# Fitting an antibody to a glutaredoxin-domain protein

How can one binding surface cover exposed hydrophobic side chains while also satisfying the histidines, backbone groups and mixed charges around them? That is the problem posed by this site on a glutaredoxin domain-containing protein from Desulfovibrionales.

The target sequence: MSKIVKVYALSTCIHCKHCKEYLDERGQVYDCVYVDRLSGDERRDTIDAIKKVNPGLSFPTVLVGETAVIGFDKDALEKALED

The starting antibody Fv: VH: QVQLQQSGPRLVRPSQTLSLTCAISGDSINRFQPDYSWIRQSPSRGLEWLGRTSYFNNVLNDYAVSVKSRITVNPDTSRNQFTLQLNSVTPEDTALYYCARHVIVVTEDDADLKDYWGQGTLVTVSS VL: QSALTQPASVSGSPGQSITISCTGTSSDLGDDDDVNWYQQHPDKAPKVLLYENSKRPSGVSSRFSGSKSGNTASLTISGLQAEDQADYHCSSLTSGLQVVFGGGTKLTVL

The two are predicted to dock like this:
């Protein structure tokens, strides 16, 4: 079935906003987590999870199923979204 | 610490290209995935955002619709600076020009926005 | 004309609270648009007071607070002090990653 797409972002990050615009224009359903809006244990746990696939902790970090796309890399994102 | 120093001409004639440079000291131009903008200010128009360059693995540029056909913003990583070029200027482009750096720093315990501005360059477009 | 509408001027006395409004169309200041507020003293560059509608950068006093409802953002300054006398600008990050500004508000502390 369709892959689950999750975007880890910062609220004011320009590359994150470009990434979301691309996904929206493509009609892709995704879940977006704004890490800068989290606090306490939730933020810490989320950052720890991101670091497992992106040790540099940069944004956006996009999960397409099990595949991580670091930054807004349109070509990599297109490739990962292909069924 | 981080400082933005502007340079460029104070007088430009109509139809010429306005070129301004913003040099960054105290940090690398691309550290923390910053956004760099050009913003101008005039009595008649107030603050007006002109464009930005955002650096990560690739450069993403965004330009204000009002100047999109005439503007280029370029990063120059080797000189730790970025530039504005505005073609075909008219007296309506007379303004105080600012460069700015904005970065969000996020850690497990904190998130913060840091903003840095150049000193401003007053550019007059007149024949 | 500025894409966002602010009052041209506001005044208050030390210790009072004041609110500055910033209003736009649904395309310029809607649910998905992030509002920043800037303080600008005479002959100085602006500096960010609030970002993402209500967040304060480090070093910005908790006397500054922000909100957004409908197509209007608000900056509230409580406990006015003489050094708050400045120009205040709102901006919105809108669709297509555009940034639009308000016309600015001159705050006088009497």
């Amino acid at each position: 079935m369709s892959k689950i797409v999750k975007v880890y972002a910062l609220s004011t990050c320009i590359h994150c906003k470009h990434c979301k615009e691309y996904l929206d224009e493509r009609g892709q359903v995704y879940d977006c987590v704004y890490v800068d809006r989290l606090s306490g244990d939730e933020r810490r746990d989320t950052i720890d999870a991101i670091k497992k696939v992106n040790p540099g902790l940069s944004f956006p970090t996009v999960l397409v199923g099990e595949t991580a796309v670091i930054g807004f890399d349109k070509d990599a994102l297109e490739k990962a979204l292909e069924d | 610490q981080v400082q933005l120093q502007q340079s460029g001409p104070r007088l430009v004639r109509p139809s010429q290209t306005l070129s301004l440079t913003c040099a960054i000291s105290g940090d690398s131009i691309n550290r923390f995935q910053p956004d760099y903008s050009w913003i101008r200010q005039s009595p008649s128009r107030g603050l007006e955002w002109l464009g930005r360059t955002s650096y990560f693995n690739n450069v993403l540029n965004d330009y204000a619709v009002s100047v999109k056909s005439r503007i280029t913003v370029n990063p120059d990583t080797s000189r730790n600076q970025f530039t504005l070029q505005l073609n075909s200027v008219t007296p309506e482009d007379t303004a105080l020009y600012y460069c700015a750096r904005h970065v969000i720093v996020v850690t497990e315990d904190d998130a913060d926005l840091k903003d840095y501005w150049g000193q401003g360059t007053l550019v007059t477009v007149s024949s | 004309q500025s894409a966002l509408t602010q009052p041209a001027s506001v005044s208050g006395s030390p210790g009072q609270s004041i609110t500055i409004s910033c209003t736009g169309t649904s395309s310029d200041l809607g649910d998905d648009d992030d509002v920043n507020w800037y303080q600008q003293h005479p002959d100085k560059a602006p500096k960010v007071l609030l970002y993402e509608n209500s967040k304060r950068p480090s070093g910005v006093s908790s006397r500054f607070s922000g909100s957004k409802s409908g197509n209007t953002a608000s900056l509230t300054i409580s406990g006015l002090q003489a050094e708050d006398q400045a120009d205040y600008h709102c901006s919105s990050l809108t669709s297509g990653l555009q940034v639009v500004f308000g016309g600015g508000t001159k705050l006088t502390v009497l």

All structures and binding outcomes here come from computed models of the complex, and none is measured. H: and L: mark the antibody's heavy and light chains, and unprefixed residues belong to the target. Numbering runs sequentially along each chain. Each candidate is compared with its parent, the best design so far.

## H:Phe56→Thr

In CDR-H2, H:Phe56 rests against His15, Ser58, Ile70 and Gly71. What happens when a small polar residue replaces it?

Predicted binding is essentially unchanged, and the parent stays. Threonine keeps only the His15 contact, suggesting that the ring's broader packing brings little net benefit.

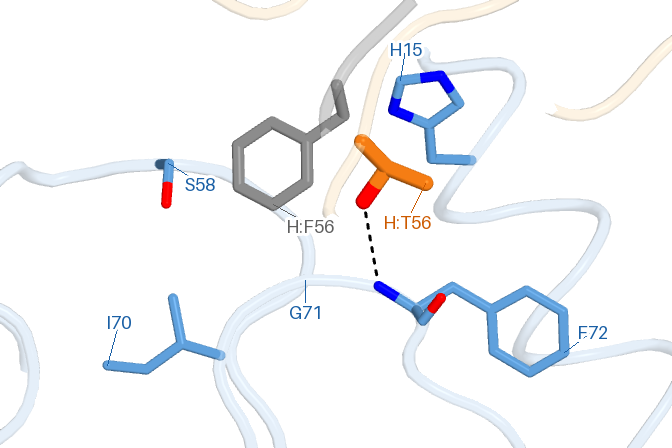
H:Phe56→Thr, with the old side chain gray, the new one orange, and target residues including His15, Ser58 and Ile70 blue. Throughout, dashed lines are the polar contacts of just the one model drawn; the text goes by what most predictions agree on, which may be fewer bonds.

## H:Val106→Gly / L:Gly96→Ser

H:Val106 in CDR-H3 leans on Leu10, while L:Gly96 in CDR-L3 grazes Glu21. How does adding one glycine and removing another play out?

The candidate underperforms badly in silico and is dropped. No reliable binding pose emerges, so contacts cannot explain the loss or assign it to either mutation.

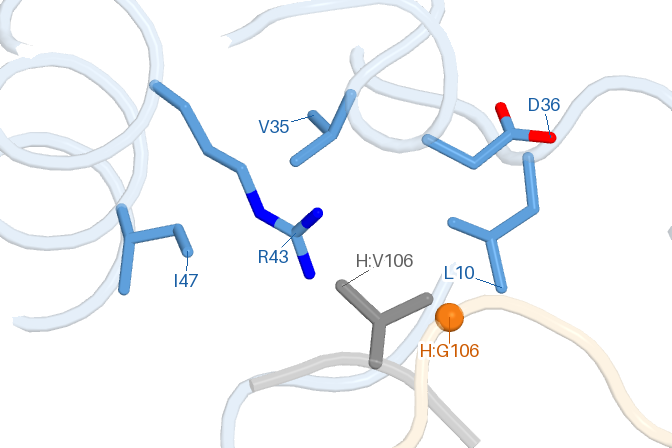
H:Val106→Gly with Leu10, Val35 and Asp36.

## H:Leu60→Ile / H:Ile104→Met

H:Leu60 in CDR-H2 touches His15 and His18, and H:Ile104 in CDR-H3 touches Leu10 and Thr12. Does reshaping these hydrophobic side chains matter?

Predicted binding is improved, and both mutations carry forward. H:Ile60 keeps both histidine contacts, while H:Met104 meets Leu10 and Asp36. L:Tyr51 picks up Thr12, although L:Lys55 loses its salt bridge to Asp36. Flexible methionine may fit this surface better, but neither mutation is tested alone.

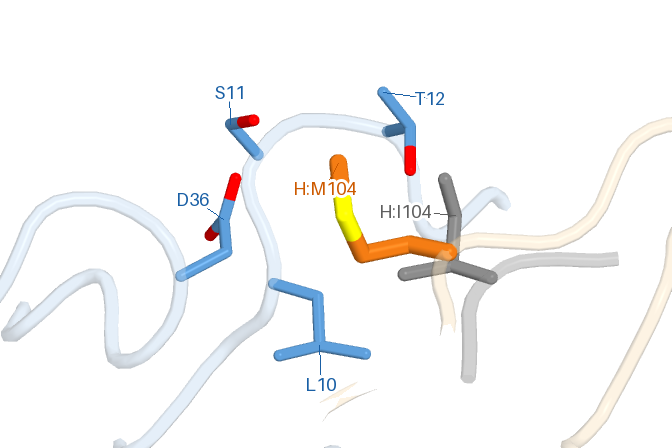
H:Ile104→Met with Leu10, Thr12 and Asp36.

## H:Ser54→Arg / H:Asp110→Leu

H:Ser54 in CDR-H2 sits against Ile14, its backbone hydrogen-bonded to His15. H:Asp110 in CDR-H3 only brushes Arg43. What follows from shifting both toward a more positive charge?

The result is a large predicted loss, and the parent stands. The complex cannot be modelled with confidence. Arginine may be too large beside Ile14, but there are no contacts to confirm this.

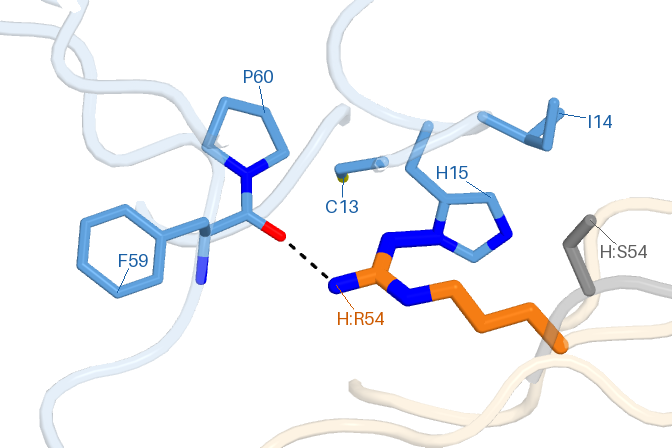
H:Ser54→Arg with Ile14, His15 and Phe59.

## L:Leu97→Phe

L:Leu97 in CDR-L3 lies against the helical residues Lys17 and His18. How does an aromatic ring compare?

This candidate is predicted to bind better and becomes the parent. Phenylalanine retains both contacts and also reaches Ile14 and Glu21, while H:Ser54 gains a hydrogen bond to His15. The benefit probably comes from covering more of the helix face.

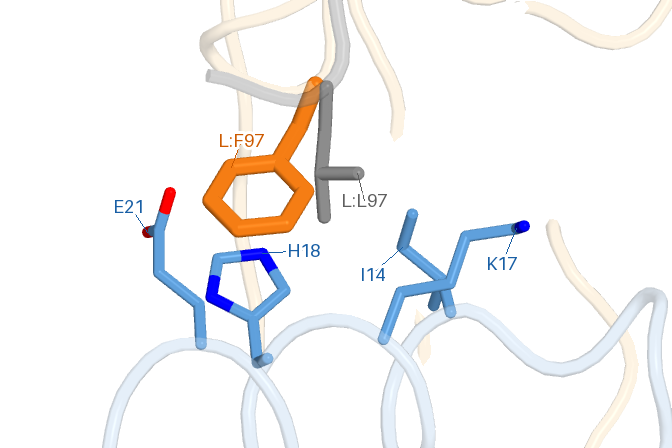
L:Leu97→Phe with Ile14, Lys17, His18 and Glu21.

## H:Gln33→Asn / H:Ala111→Ile

H:Gln33 in CDR-H1 contacts Ser58 and Phe59 and hydrogen-bonds to the latter's backbone. H:Ala111 in CDR-H3 touches Asp36. What if the first shrinks and the second grows?

The pair is computed to be strongly unfavorable and is discarded. H:Asn33 keeps the hydrogen bond but now rests on His15. H:Ile111 contacts Asp36 and Arg43, while H:Met104 and H:Val106 lose Asp36. Isoleucine may crowd its loop neighbors, though its effect is not isolated.

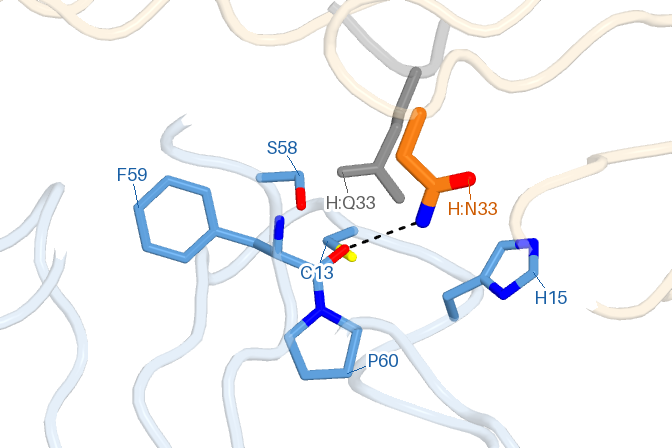
H:Gln33→Asn with His15, Ser58 and Phe59.

## H:Phe56→His / L:Tyr51→Ser

In this parent, H:Phe56 covers Ser58, Ile70 and Gly71, and framework residue L:Tyr51 touches Thr12. How do smaller, more polar replacements fare?

Predicted binding stays about level, so neither is kept. H:His56 contacts His15 and hydrogen-bonds to the Phe59 backbone, while L:Ser51 makes no lasting contact. The new bond may offset lost packing and a lost H:Ser54 bond to His15.

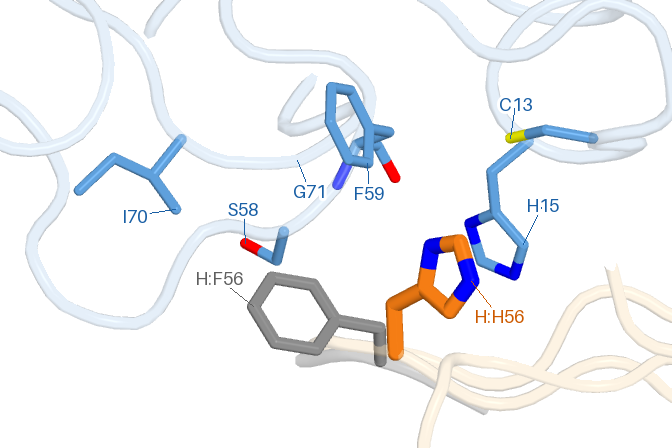
H:Phe56→His with His15, Ser58, Phe59 and Ile70.

## L:Glu52→Gln / L:Phe97→Thr

L:Glu52 in CDR-L2 hydrogen-bonds to Ser11 and pairs with Arg37, but lies near the like-charged Asp36. L:Phe97 spans Ile14, Lys17, His18 and Glu21. What does removing the charge and the ring do?

Predicted binding is sharply reduced, and the parent remains. L:Gln52 keeps the Ser11 bond but gives up the salt bridge along with the repulsion. L:Thr97 reaches only Ile14 and His18, and L:Asp34 loses its bridge to Lys17. Lost charge pairing and lost coverage could both contribute.

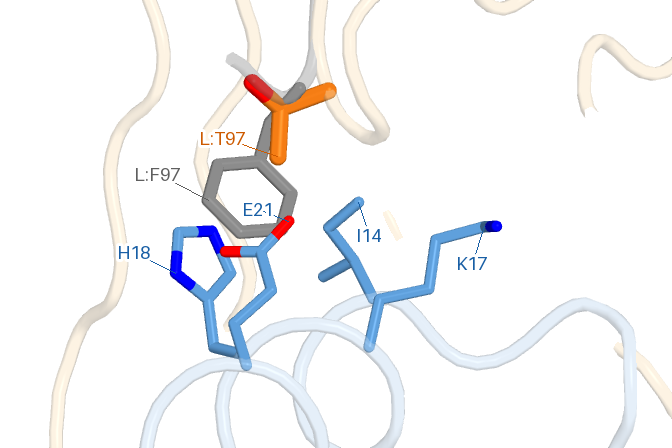
L:Phe97→Thr with Ile14, Lys17, His18 and Glu21.

## H:Asn58→Tyr / L:Asp34→Gly

H:Asn58 in CDR-H2 skims His15 and Phe72, while L:Asp34 in CDR-L1 forms a salt bridge with Lys17. How does an added ring weigh against a deleted acid?

The exchange is roughly neutral in silico and is not adopted. H:Tyr58 settles against Phe72, and L:Gly34 has no stable target contact. Neighboring L:Asp33 takes over the Lys17 bridge, which may cushion the change.

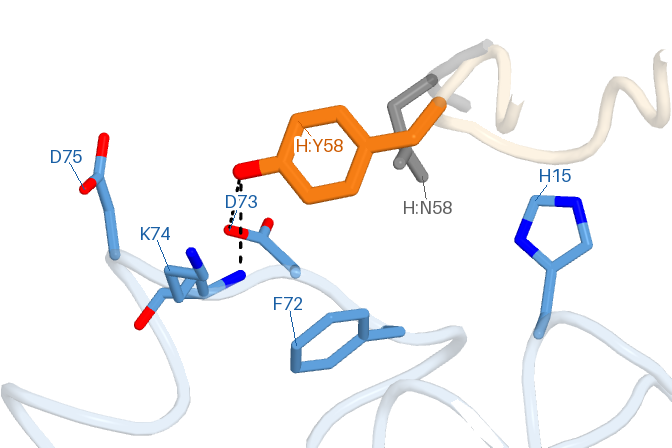
H:Asn58→Tyr with His15 and Phe72.

## H:Asn57→Tyr / H:Ala111→Lys

H:Asn57 in CDR-H2 scarcely reaches Ile70, and H:Ala111 sits against Asp36. What comes of placing a ring by the isoleucine and a positive charge by the acid?

The candidate is predicted to bind worse and is set aside. H:Tyr57 does contact Ile70, and H:Lys111 forms a salt bridge with Asp36. However, H:Met104 and H:Val106 again lose Asp36, and the L:Asp34 bridge to Lys17 disappears. The displaced contacts may be worth more than the new ones.

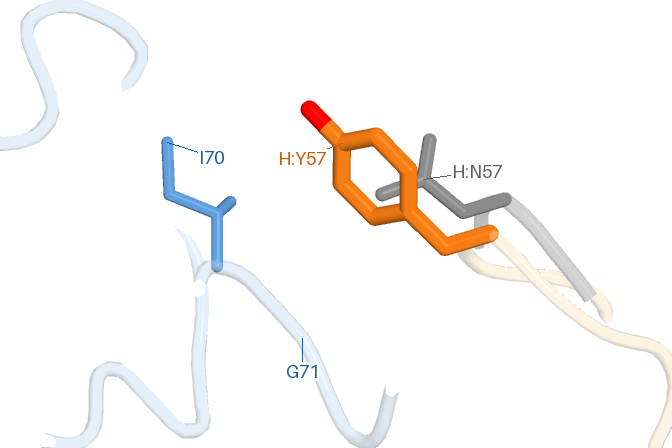
H:Asn57→Tyr with Ile70 and Gly71.

## H:Gln33→Asn / H:Phe56→Ser / H:Val59→Trp / H:Asp109→Glu

H:Gln33 engages Ser58 and Phe59, and H:Phe56 covers Ser58, Ile70 and Gly71. H:Val59 in CDR-H2 has no consistent contact, while the backbone of H:Asp109 in CDR-H3 hydrogen-bonds to Arg43. What is the combined effect of changing them?

Together they bring a predicted gain, and all four enter the parent. H:Ser56 touches His15, bonds to it through its own backbone, and also hydrogen-bonds to the Phe59 backbone. H:Asn57 gains a bond to Ser58, and the H:Asn58 backbone gains one to His15. H:Asn33 and H:Glu109 preserve their predecessors' hydrogen bonds, while H:Trp59 merely grazes His15. Serine may let CDR-H2 settle into this polar network, but the credit cannot be divided.

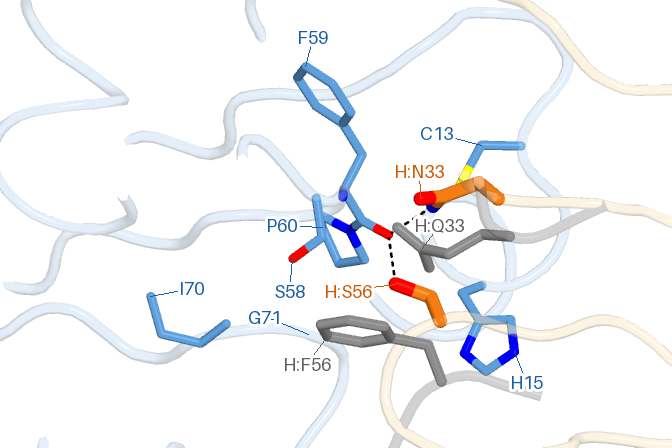
H:Phe56→Ser / H:Gln33→Asn with His15, Ser58 and Phe59.

## H:Ser56→Asp

H:Ser56 now bonds to His15 and the Phe59 backbone. Can aspartate serve in its place?

Predicted binding falls steeply, so serine stays. Aspartate touches His15 and Gly71 and bonds to the Phe72 backbone, but serine's hydrogen bonds vanish, as does the H:Asn57 bond to Ser58. A carboxylate cannot donate a hydrogen bond as a hydroxyl does and is costly to bury, which may explain the loss.

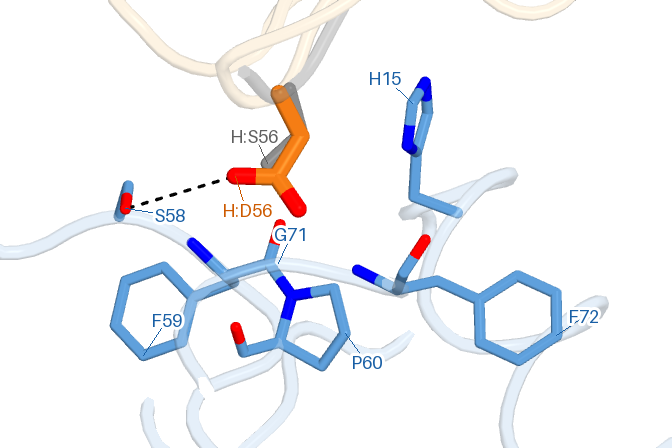
H:Ser56→Asp with His15, Phe59, Gly71 and Phe72.

## H:Ser56→Tyr / H:Trp59→Val / H:Ile60→Phe / H:Glu109→Asp

H:Ser56 engages His15 and Phe59, H:Trp59 brushes His15, H:Ile60 touches His15 and His18, and the H:Glu109 backbone bonds to Arg43. How do two new rings and two reversions perform?

They underperform by a wide margin in silico, and none is kept. H:Tyr56 contacts Ser58, Ile70 and Gly71, H:Phe60 adds Phe72, and H:Asp109 adds a salt bridge to Arg44. H:Val59 makes no lasting contact. Serine's hydrogen bonds are lost, along with those from H:Asn57 to Ser58 and H:Asp62 to His18, and this apparently outweighs the additions.

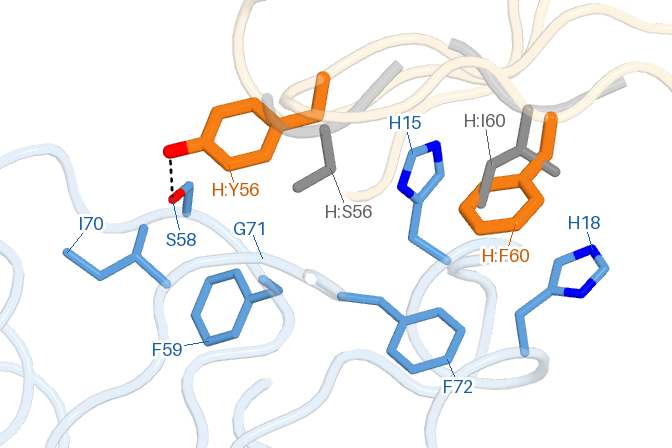
H:Ser56→Tyr / H:Ile60→Phe with His15, His18, Ser58 and Phe72.

## H:Ser54→Ile

H:Ser54 adjoins Ile14 and bonds to His15 through its backbone. Does a hydrophobic side chain suit this spot?

The mutation is computed to be unfavorable, and serine is retained. Isoleucine lies against Ile14 and His15, but the backbone bond is gone, as is the H:Asn57 bond to Ser58. Its branched bulk probably shifts the loop.

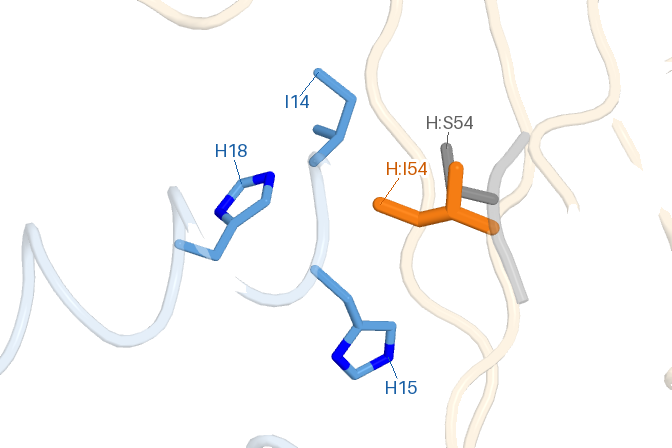
H:Ser54→Ile with Ile14, His15 and His18.

## H:Ser56→Tyr / H:Trp59→Tyr

H:Ser56 hydrogen-bonds to His15 and the Phe59 backbone, while H:Trp59 hardly meets His15. What does tyrosine do at both positions?

This candidate is predicted to bind far worse, leaving the parent in place. H:Tyr56 keeps the backbone bond to His15, bonds to Ser58 and packs broadly, while H:Tyr59 finds no regular partner. Both position H:56 and H:Asn33 lose their bonds to the Phe59 backbone, suggesting that the H:Tyr56 ring obstructs them, though removing tryptophan may also matter.

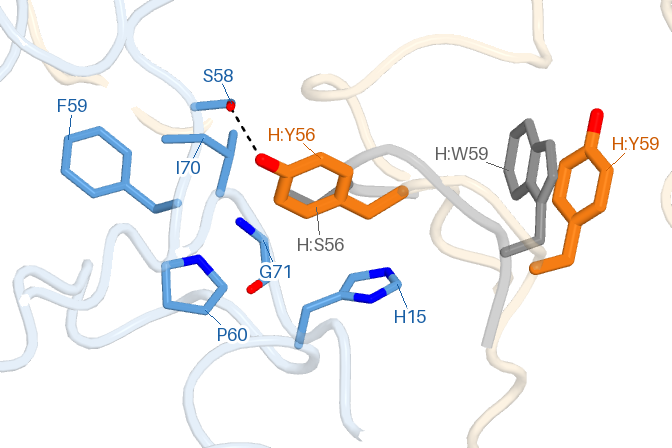
H:Ser56→Tyr / H:Trp59→Tyr with His15, Ser58, Phe59 and Gly71.

## What this target asks of a binder

The best design overall carries H:Gln33→Asn / H:Phe56→Ser / H:Val59→Trp / H:Leu60→Ile / H:Ile104→Met / H:Asp109→Glu / L:Leu97→Phe. It is predicted to bind far better than the starting antibody, with a confidently modelled interface.

Its sequence: VH: QVQLQQSGPRLVRPSQTLSLTCAISGDSINRFNPDYSWIRQSPSRGLEWLGRTSYSNNWINDYAVSVKSRITVNPDTSRNQFTLQLNSVTPEDTALYYCARHVMVVTEEDADLKDYWGQGTLVTVSS VL: QSALTQPASVSGSPGQSITISCTGTSSDLGDDDDVNWYQQHPDKAPKVLLYENSKRPSGVSSRFSGSKSGNTASLTISGLQAEDQADYHCSSLTSGFQVVFGGGTKLTVL

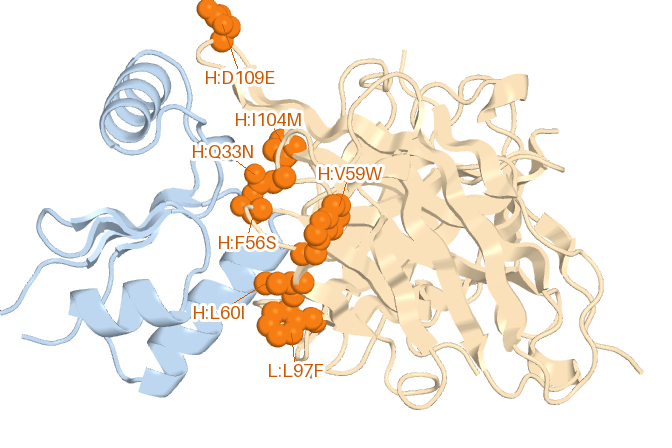
The final complex, with the target pale blue, the antibody pale orange and the changed side chains as orange spheres.

The predictions favor compact, neutral hydrogen-bonding residues facing His15, Ser58 and the Phe59 backbone: H:Asn33, H:Ser54, H:Ser56, H:Asn57 and H:Asn58. Around this network they favor hydrophobic cover, with aromatic L:Phe97 over Lys17, His18 and Glu21, H:Ile60 against the histidines, and H:Met104 and H:Val106 on Leu10. In the final model, the acids L:Glu52 and H:Glu108 pair with Arg37 and Lys51 respectively, though H:Glu108 is never varied.

The predictions argue against aspartate at H:56 and bulk at H:54. On the less direct evidence of combined mutations, they also disfavor tyrosine at H:56, enlarging H:Ala111, glycine at H:106, and removing the L:Glu52 charge together with the L:Phe97 ring. At this site, added contacts tend to bring no predicted gain when they disturb the hydrogen-bond network.